A nanobody against a sulfatase-modifying factor enzyme-like domain-containing protein

The starting design was a 120-residue nanobody, modelled with all three CDR loops and part of its framework against a sulfatase-modifying factor enzyme-like domain-containing protein from a Nitrospinota bacterium. All structures and binding effects were predicted by computation, and none was measured.

Target: MKLDAWIRLSAAALILAGGAASAAESKLDRKPVSAAEFWAYRRAGKSPPDTPKPPSAKDPAVNLTWHQANGFCASKHKRLPSVQEWIAACQARTIRFPWWIWEWTSTDAGKRGAGFKTLCGPGPVTCGCTHSYHTTWANQVKGFRCARSRPSVRLGLPPTPPQPQ

Starting design: QVQLQESGGGLVQPGGSLRLSCAASGSLSNVVSRGWYRQAPGKQREQVATIYPGGYLRYADSVKGRFTISRDNAKNTVYLQMNSLKPEDTAVYYCNALHDNDERPSYDSWGQGTQVTVSS

The predicted pose of the binder on its target:
Amino acid sequence: MKLDAWIRLSAAALILAGGAASAAESKLDRKPVSAAEFWAYRRAGKSPPDTPKPPSAKDPAVNLTWHQANGFCASKHKRLPSVQEWIAACQARTIRFPWWIWEWTSTDAGKRGAGFKTLCGPGPVTCGCTHSYHTTWANQVKGFRCARSRPSVRLGLPPTPPQPQ
Amino acid sequence: QVQLQESGGGLVQPGGSLRLSCAASGSLSNVVSRGWYRQAPGKQREQVATIYPGGYLRYADSVKGRFTISRDNAKNTVYLQMNSLKPEDTAVYYCNALHDNDERPSYDSWGQGTQVTVSS
């Protein structure tokens, strides 16, 4: 019995798995960046925090700008996720939501103009990404998580963005 | 604008209880969280308890199991039930509302504060 037909089915499965694997191989951190991690980064880096600490060191870091979130991820050789990556991970249940926050993404909030980014969540409520915010603004319900900076994925799939609006 | 008014503070013995109330007036349509903070003399203001989007409740580690935050949406009022009070809970307690609507920087509304004193 020749394995050629099985190999072709495996190749087709790899193509389909490539699309699903690209979404599943998107390696978002399982949890948002914690307050302890972020405060340590801020103290070692450029500016000390000027807002009250959150109630627990294990809580998600909040009261931070997009630039601070992006800088943190870069310092760990990571990046902010795109909207598409965040939605896919949320729907696949590969990430955790220990707190109800919106999460910064790398995706521009198009029609809002320059300086706005899209945020996703809150994850326990929705896998949607309809919130937007200026990159220099911050508040106590906006945090972030990082994604790996080096996916080895070959892109051959269109983005699958549609979220209900 | 939203105005916040605290009530229910006072003097209490250790082990006692108090219930703080925070009534809000004005539009709450852009309010995404409400909570309680406290500030003791010579210390920074700290978060005590907060109601986050989706009804998620968060407490400072120092008050877990002793304090309970709740709300009555019909009265636009948030409560802080404080049980098993300790001298370390002595502070001015402030209620807070976070306003966020995507069109401008978010801002906080604060009450004037209510004194809680726990002493023998």

Numbering runs sequentially along each chain rather than following an antibody scheme. In CDR2, binder Pro53, Tyr56 and Arg58 lay against target Trp102, Trp100 and Trp99, respectively, and Arg58 formed a salt bridge with target Asp59. In CDR3, binder Asp100, Asp102 and Ser106 made polar contacts around target His131, Tyr133, Asn139 and Lys142. Binder Ser33, Tyr37 and Asn96 hydrogen-bonded to target Gln140. Each design was made from, and compared with, the best so far, called the baseline.

1. Pro53→Tyr + Tyr59→Met + Ser106→Arg gave a large predicted loss. Binder Ser106 had hydrogen-bonded to target Tyr133 and Asn139, Pro53 had rested on target Trp102, and Tyr59 had only grazed target Pro55. Bulkier side chains at 53 and 106 may have crowded the interface, but no reliable pose emerged to show this.

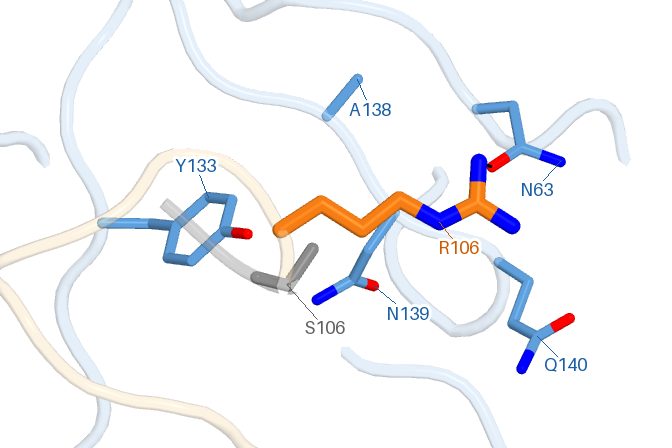
Ser106→Arg, with the old side chain gray, the new one orange, and target residues including Tyr133 and Asn139 blue. In every panel, a dashed line is a polar contact in that particular model; a bond that most other predictions lack is treated as absent in the text.

2. Leu98→Phe ranked higher and became the baseline. The ring covered target Asn139, Gln140 and Val141, as leucine had. Binder Arg104 replaced Pro105 against target Trp137, while binder Ser33 and Tyr37 lost their hydrogen bonds to target Gln140. The larger side chain may have buried more surface, though the contacts did not clearly explain the gain.

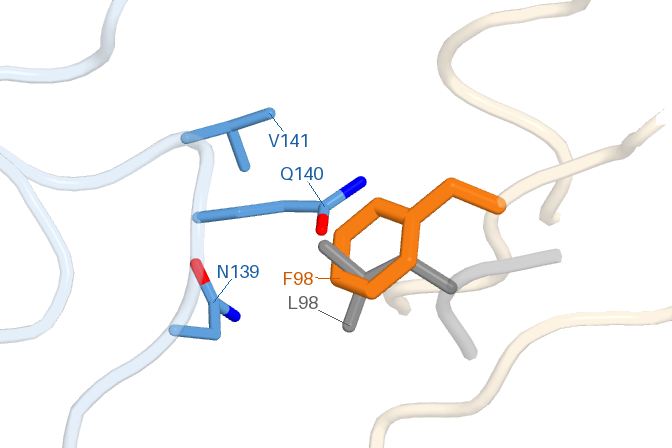
Leu98→Phe beside target Asn139, Gln140 and Val141.

3. Tyr56→Arg was predicted to diminish binding sharply. The tyrosine had lain against target Trp99 and Trp100, and the mutant could not be placed with confidence. This baseline may have depended on that aromatic packing, which a flexible, charged side chain might not reproduce.

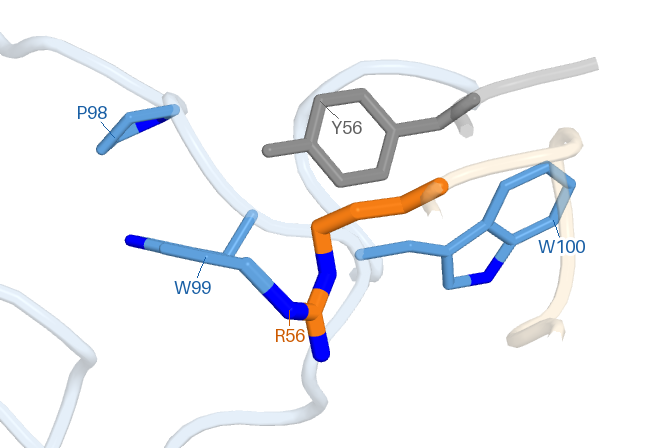
Tyr56→Arg with target Pro98, Trp99 and Trp100.

4. Leu57→Ala + Phe98→Leu + Asp102→Phe produced a predicted gain and was carried forward, undoing the earlier mutation at 98. Binder Asp102 had made polar contacts with target His131, Ser132 and Lys142. Phenylalanine instead packed against target Trp102, Leu119, His131, Tyr133 and Lys142, whose rings and aliphatic carbons plausibly suited it better than a carboxylate. The pose shifted, and binder Asp100 gained packing and a hydrogen bond with target Tyr133. Binder position 57 had no steady contact before or after, and 98 kept its partners, but the three mutations' contributions could not be separated here.

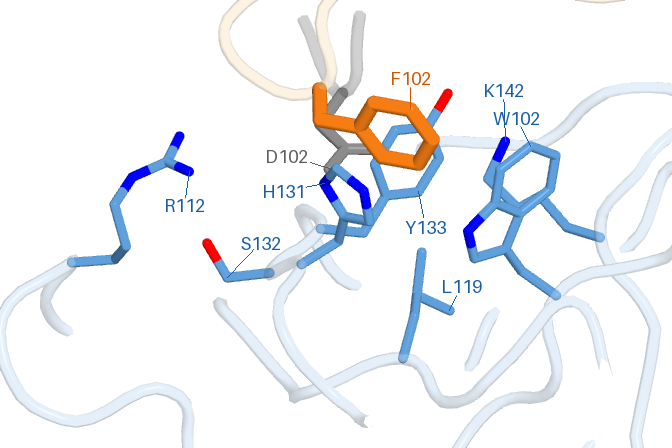
Asp102→Phe among target Trp102, Leu119, His131, Tyr133 and Lys142.

5. Asn96→Asp + Phe102→Leu + Ser106→Ala ranked far lower. The mutations removed the binder's new ring and the hydroxyl of Ser106, which had hydrogen-bonded to target Asn139, and added a charge near target Gln140. Any of these could have mattered, and the resulting pose was too uncertain to tell.

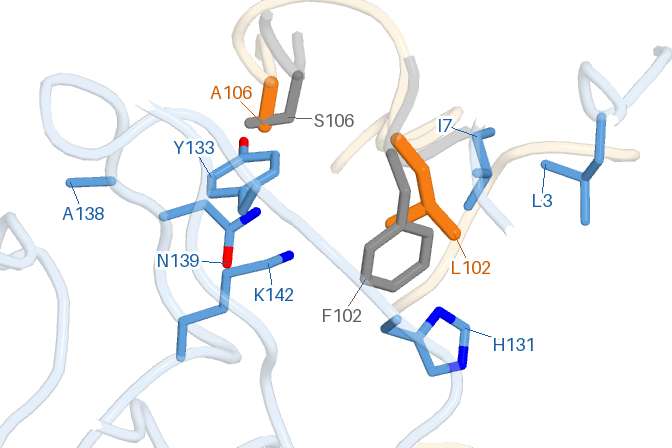
Phe102→Leu + Ser106→Ala with target His131, Tyr133, Asn139 and Lys142.

6. Arg104→Thr left predicted binding about the same and was not kept. Both side chains only brushed target Trp137, suggesting that arginine's length and charge contributed little there.

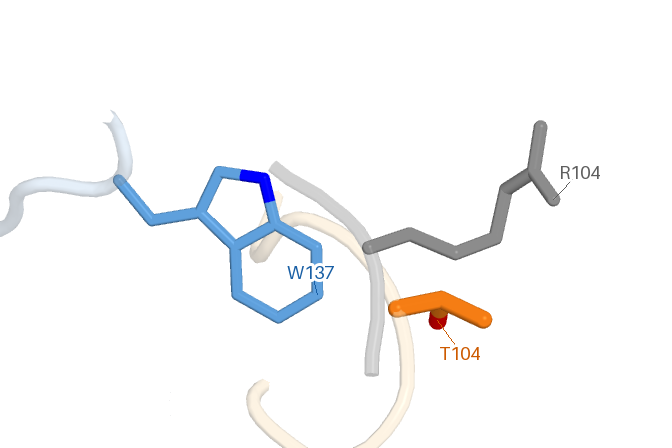
Arg104→Thr near target Trp137.

7. For Phe102→Ile + Glu103→Tyr + Pro105→Leu, the predicted effect was strongly negative. Binder Pro105 had leaned on target Trp137, while Glu103 had made only glancing contacts. Losing the broad ring at 102 or proline's restraint on the loop could have unsettled CDR3, but there was no dependable pose to inspect.

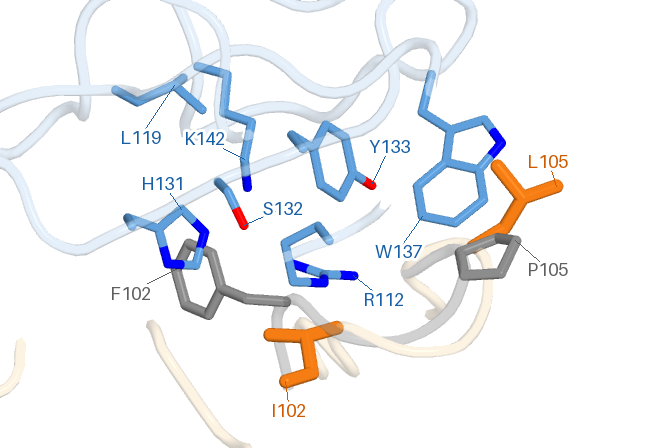
Phe102→Ile + Pro105→Leu with target Leu119, His131, Tyr133 and Trp137.

8. Tyr56→Arg + Arg104→Thr + Pro105→Gln was predicted to boost binding and became the baseline. Binder Arg56 lay on target Trp99, whereas tyrosine had met Trp100. Binder Gln105 kept proline's contact with target Trp137, and Thr104 stayed peripheral. A shift in pose brought in more framework: binder Tyr37 met target Pro52, and binder Gln44 reached target Lys53 and hydrogen-bonded to the Thr51 backbone. These contacts may have outweighed those lost, including binder Val32 on target Trp102. Tyr56→Arg had fared badly in design 3, so its effect apparently depended on the surrounding sequence.

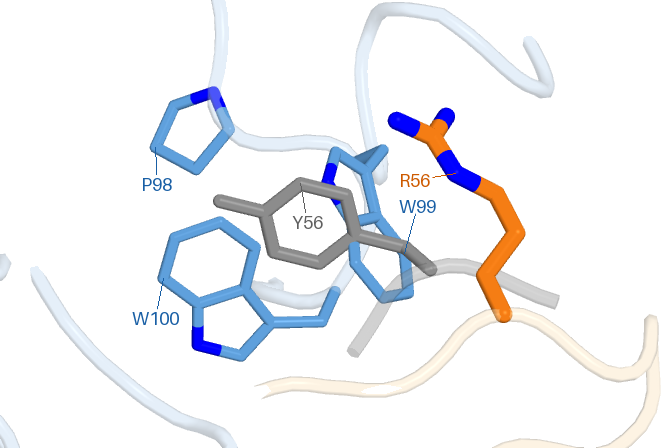
Tyr56→Arg beside target Pro98, Trp99 and Trp100.

9. Phe102→Ser brought a predicted loss. Of the ring's packing partners, serine retained only target His131, and binder Asp100 lost its hold on target Tyr133. This single mutation isolated the value of phenylalanine, which probably both filled the site and helped position the neighboring loop residues.

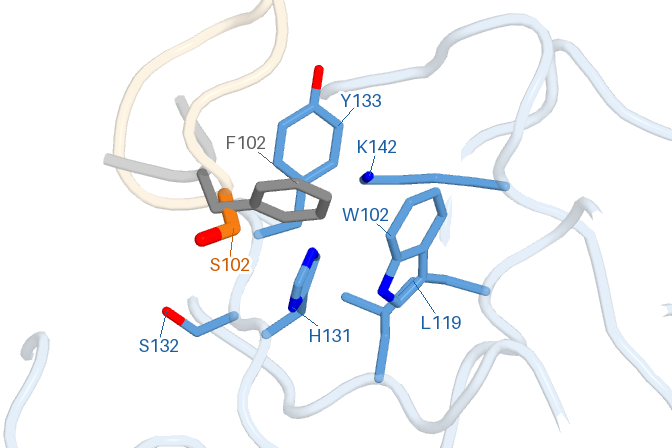
Phe102→Ser among target Trp102, Leu119, His131, Tyr133 and Lys142.

10. Asn96→Gly + Phe102→Leu + Thr104→Met ranked much lower. Leucine reached target Trp102 and His131 but not Leu119, Tyr133 or Lys142, and binder Asp100 again parted from target Tyr133. Binder positions 96 and 104 made little contact either way. Hydrophobicity alone seemed insufficient at 102, although glycine might also have loosened the base of CDR3.

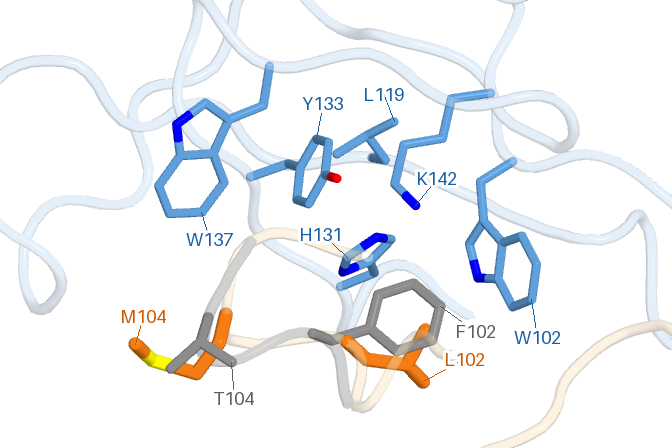
Phe102→Leu + Thr104→Met with target Trp102, His131, Tyr133 and Trp137.

11. With Arg56→Asn, the predicted effect was neutral and the baseline stood. Asparagine still rested on target Trp99, so this contact apparently needed no positive charge.

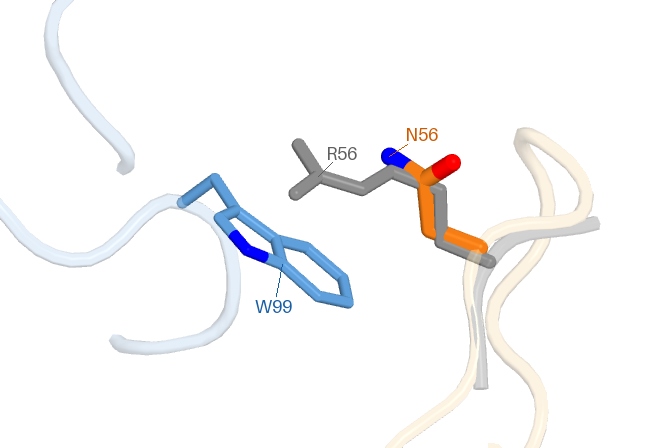
Arg56→Asn next to target Trp99.

12. Tyr52→Asn + Arg56→Tyr + Gln105→Pro ranked about level with the baseline and was not adopted. Binder Asn52 kept target Trp100 but lost Trp99, while the restored Tyr56 covered both and Pro105 met target Trp137. Binder Arg58 gained hydrogen bonds to target Gln140, but the framework contacts acquired in design 8 disappeared. These changes may have offset one another.

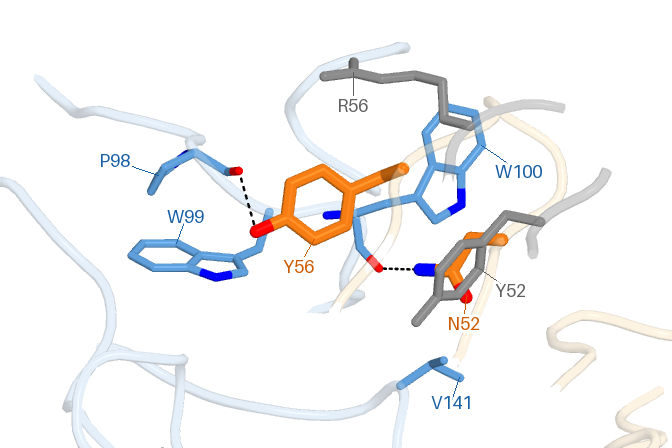
Tyr52→Asn + Arg56→Tyr with target Trp99, Trp100 and Val141.

13. Tyr52→Ile was predicted to diminish binding. Isoleucine touched target Trp100 but not Trp99, and the same framework contacts were lost. Asparagine had been tolerated here alongside binder Tyr56, which suggested that the tryptophan pair favored an aromatic partner at either 52 or 56.

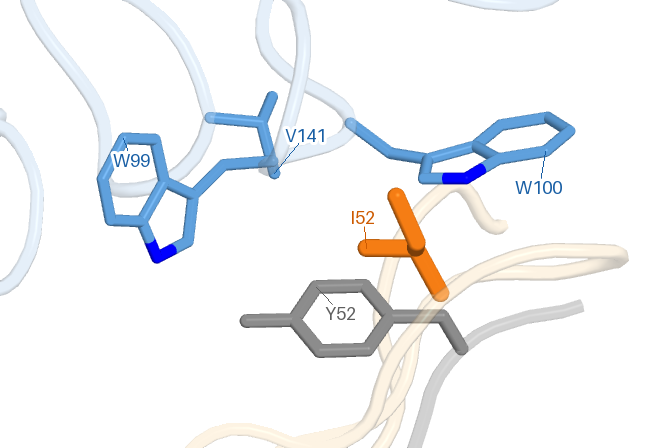
Tyr52→Ile beside target Trp99, Trp100 and Val141.

14. Arg56→Lys + Arg58→Thr + Phe102→Met led to a large predicted loss. The short threonine gave up the salt bridge to target Asp59 and the packing on Trp99 and Trp100. Methionine packed only against target Trp102 and His131, and in the shifted pose lysine hydrogen-bonded to the backbone of target Pro98. Weakening CDR2 and CDR3 contacts together was a likely cause.

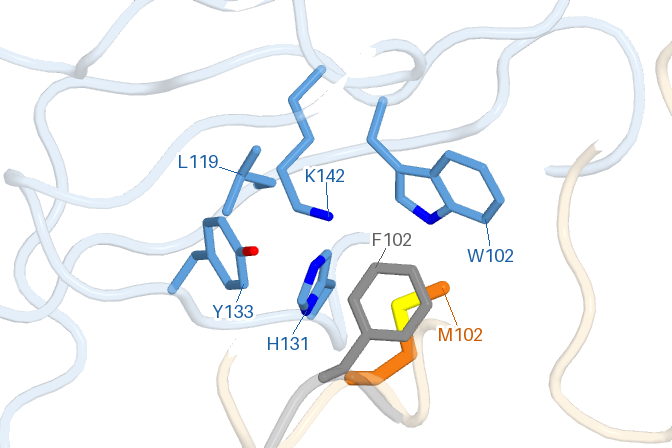
Phe102→Met among target Trp102, Leu119, His131, Tyr133 and Lys142.

15. Arg56→Lys alone made no appreciable predicted difference, and arginine stayed. Lysine preserved the contact with target Trp99, implying that the loss in design 14 arose from the other mutations or from the combination.

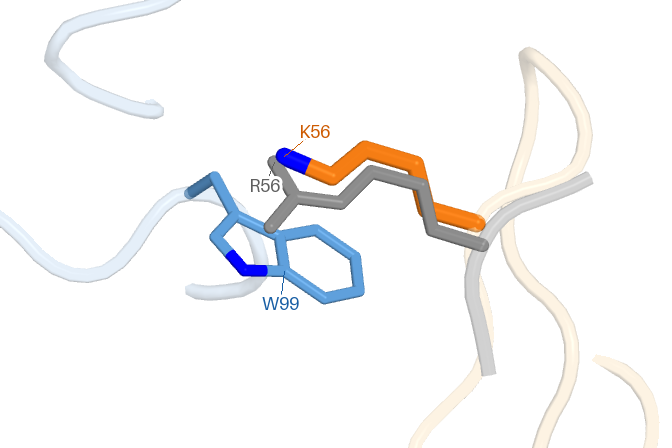
Arg56→Lys next to target Trp99.

16. Ser33→Pro + Phe102→Val + Asp108→Asn had a strongly negative predicted effect. Valine packed only against target His131, with a backbone hydrogen bond to target Arg112. Binder Pro33 met target Val141 and binder Asn108 hydrogen-bonded to target Gln140, but the pose moved and binder Tyr37 lost target Pro52 and Gln140. Reduced packing at 102 was again a plausible contributor, though it was not isolated.

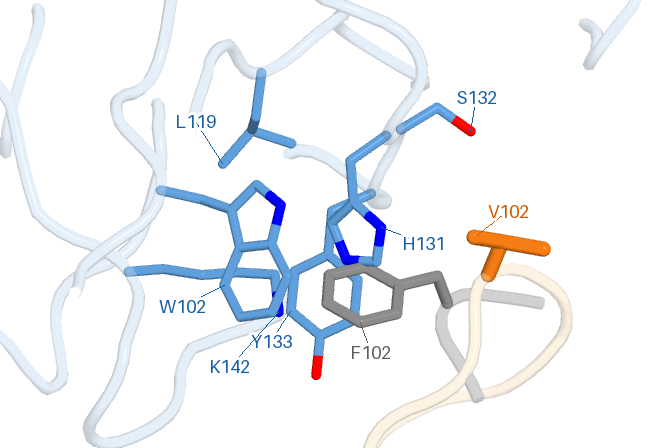
Phe102→Val with target Trp102, Leu119, His131, Tyr133 and Lys142.

Design 8 was the best overall, ranking far higher than the start with a confidently predicted interface. It carried Tyr56→Arg + Leu57→Ala + Asp102→Phe + Arg104→Thr + Pro105→Gln.

Final design: QVQLQESGGGLVQPGGSLRLSCAASGSLSNVVSRGWYRQAPGKQREQVATIYPGGRARYADSVKGRFTISRDNAKNTVYLQMNSLKPEDTAVYYCNALHDNFETQSYDSWGQGTQVTVSS

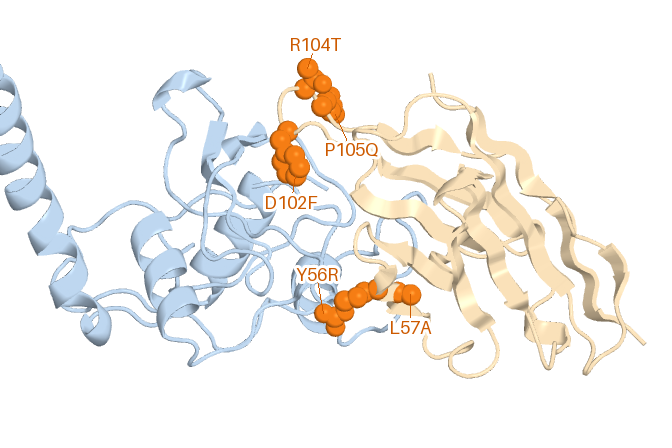
The final complex, with the target pale blue, the binder pale orange, and side chains that differ from the start as orange spheres.

The predictions most clearly favored phenylalanine at binder position 102, spanning target Trp102, Leu119, His131, Tyr133 and Lys142. They also appeared to favor an aromatic residue at binder 52 or 56 against target Trp99 and Trp100. The best model retained binder Arg58 opposite target Asp59, binder Asp100 and Ser106 as small polar partners for target Tyr133 and Asn139, and binder Leu98 over target Asn139 to Val141. Its framework ran along target Thr51 to Ser56.

In the later baselines, binder 56 accepted arginine, lysine or asparagine, and 104 accepted arginine or threonine. The predictions disfavored replacing binder Phe102 with serine, or Tyr52 with isoleucine. Every design with leucine, isoleucine, methionine or valine at 102, or without binder Arg58 or Ser106, ranked far lower, although each also carried other mutations.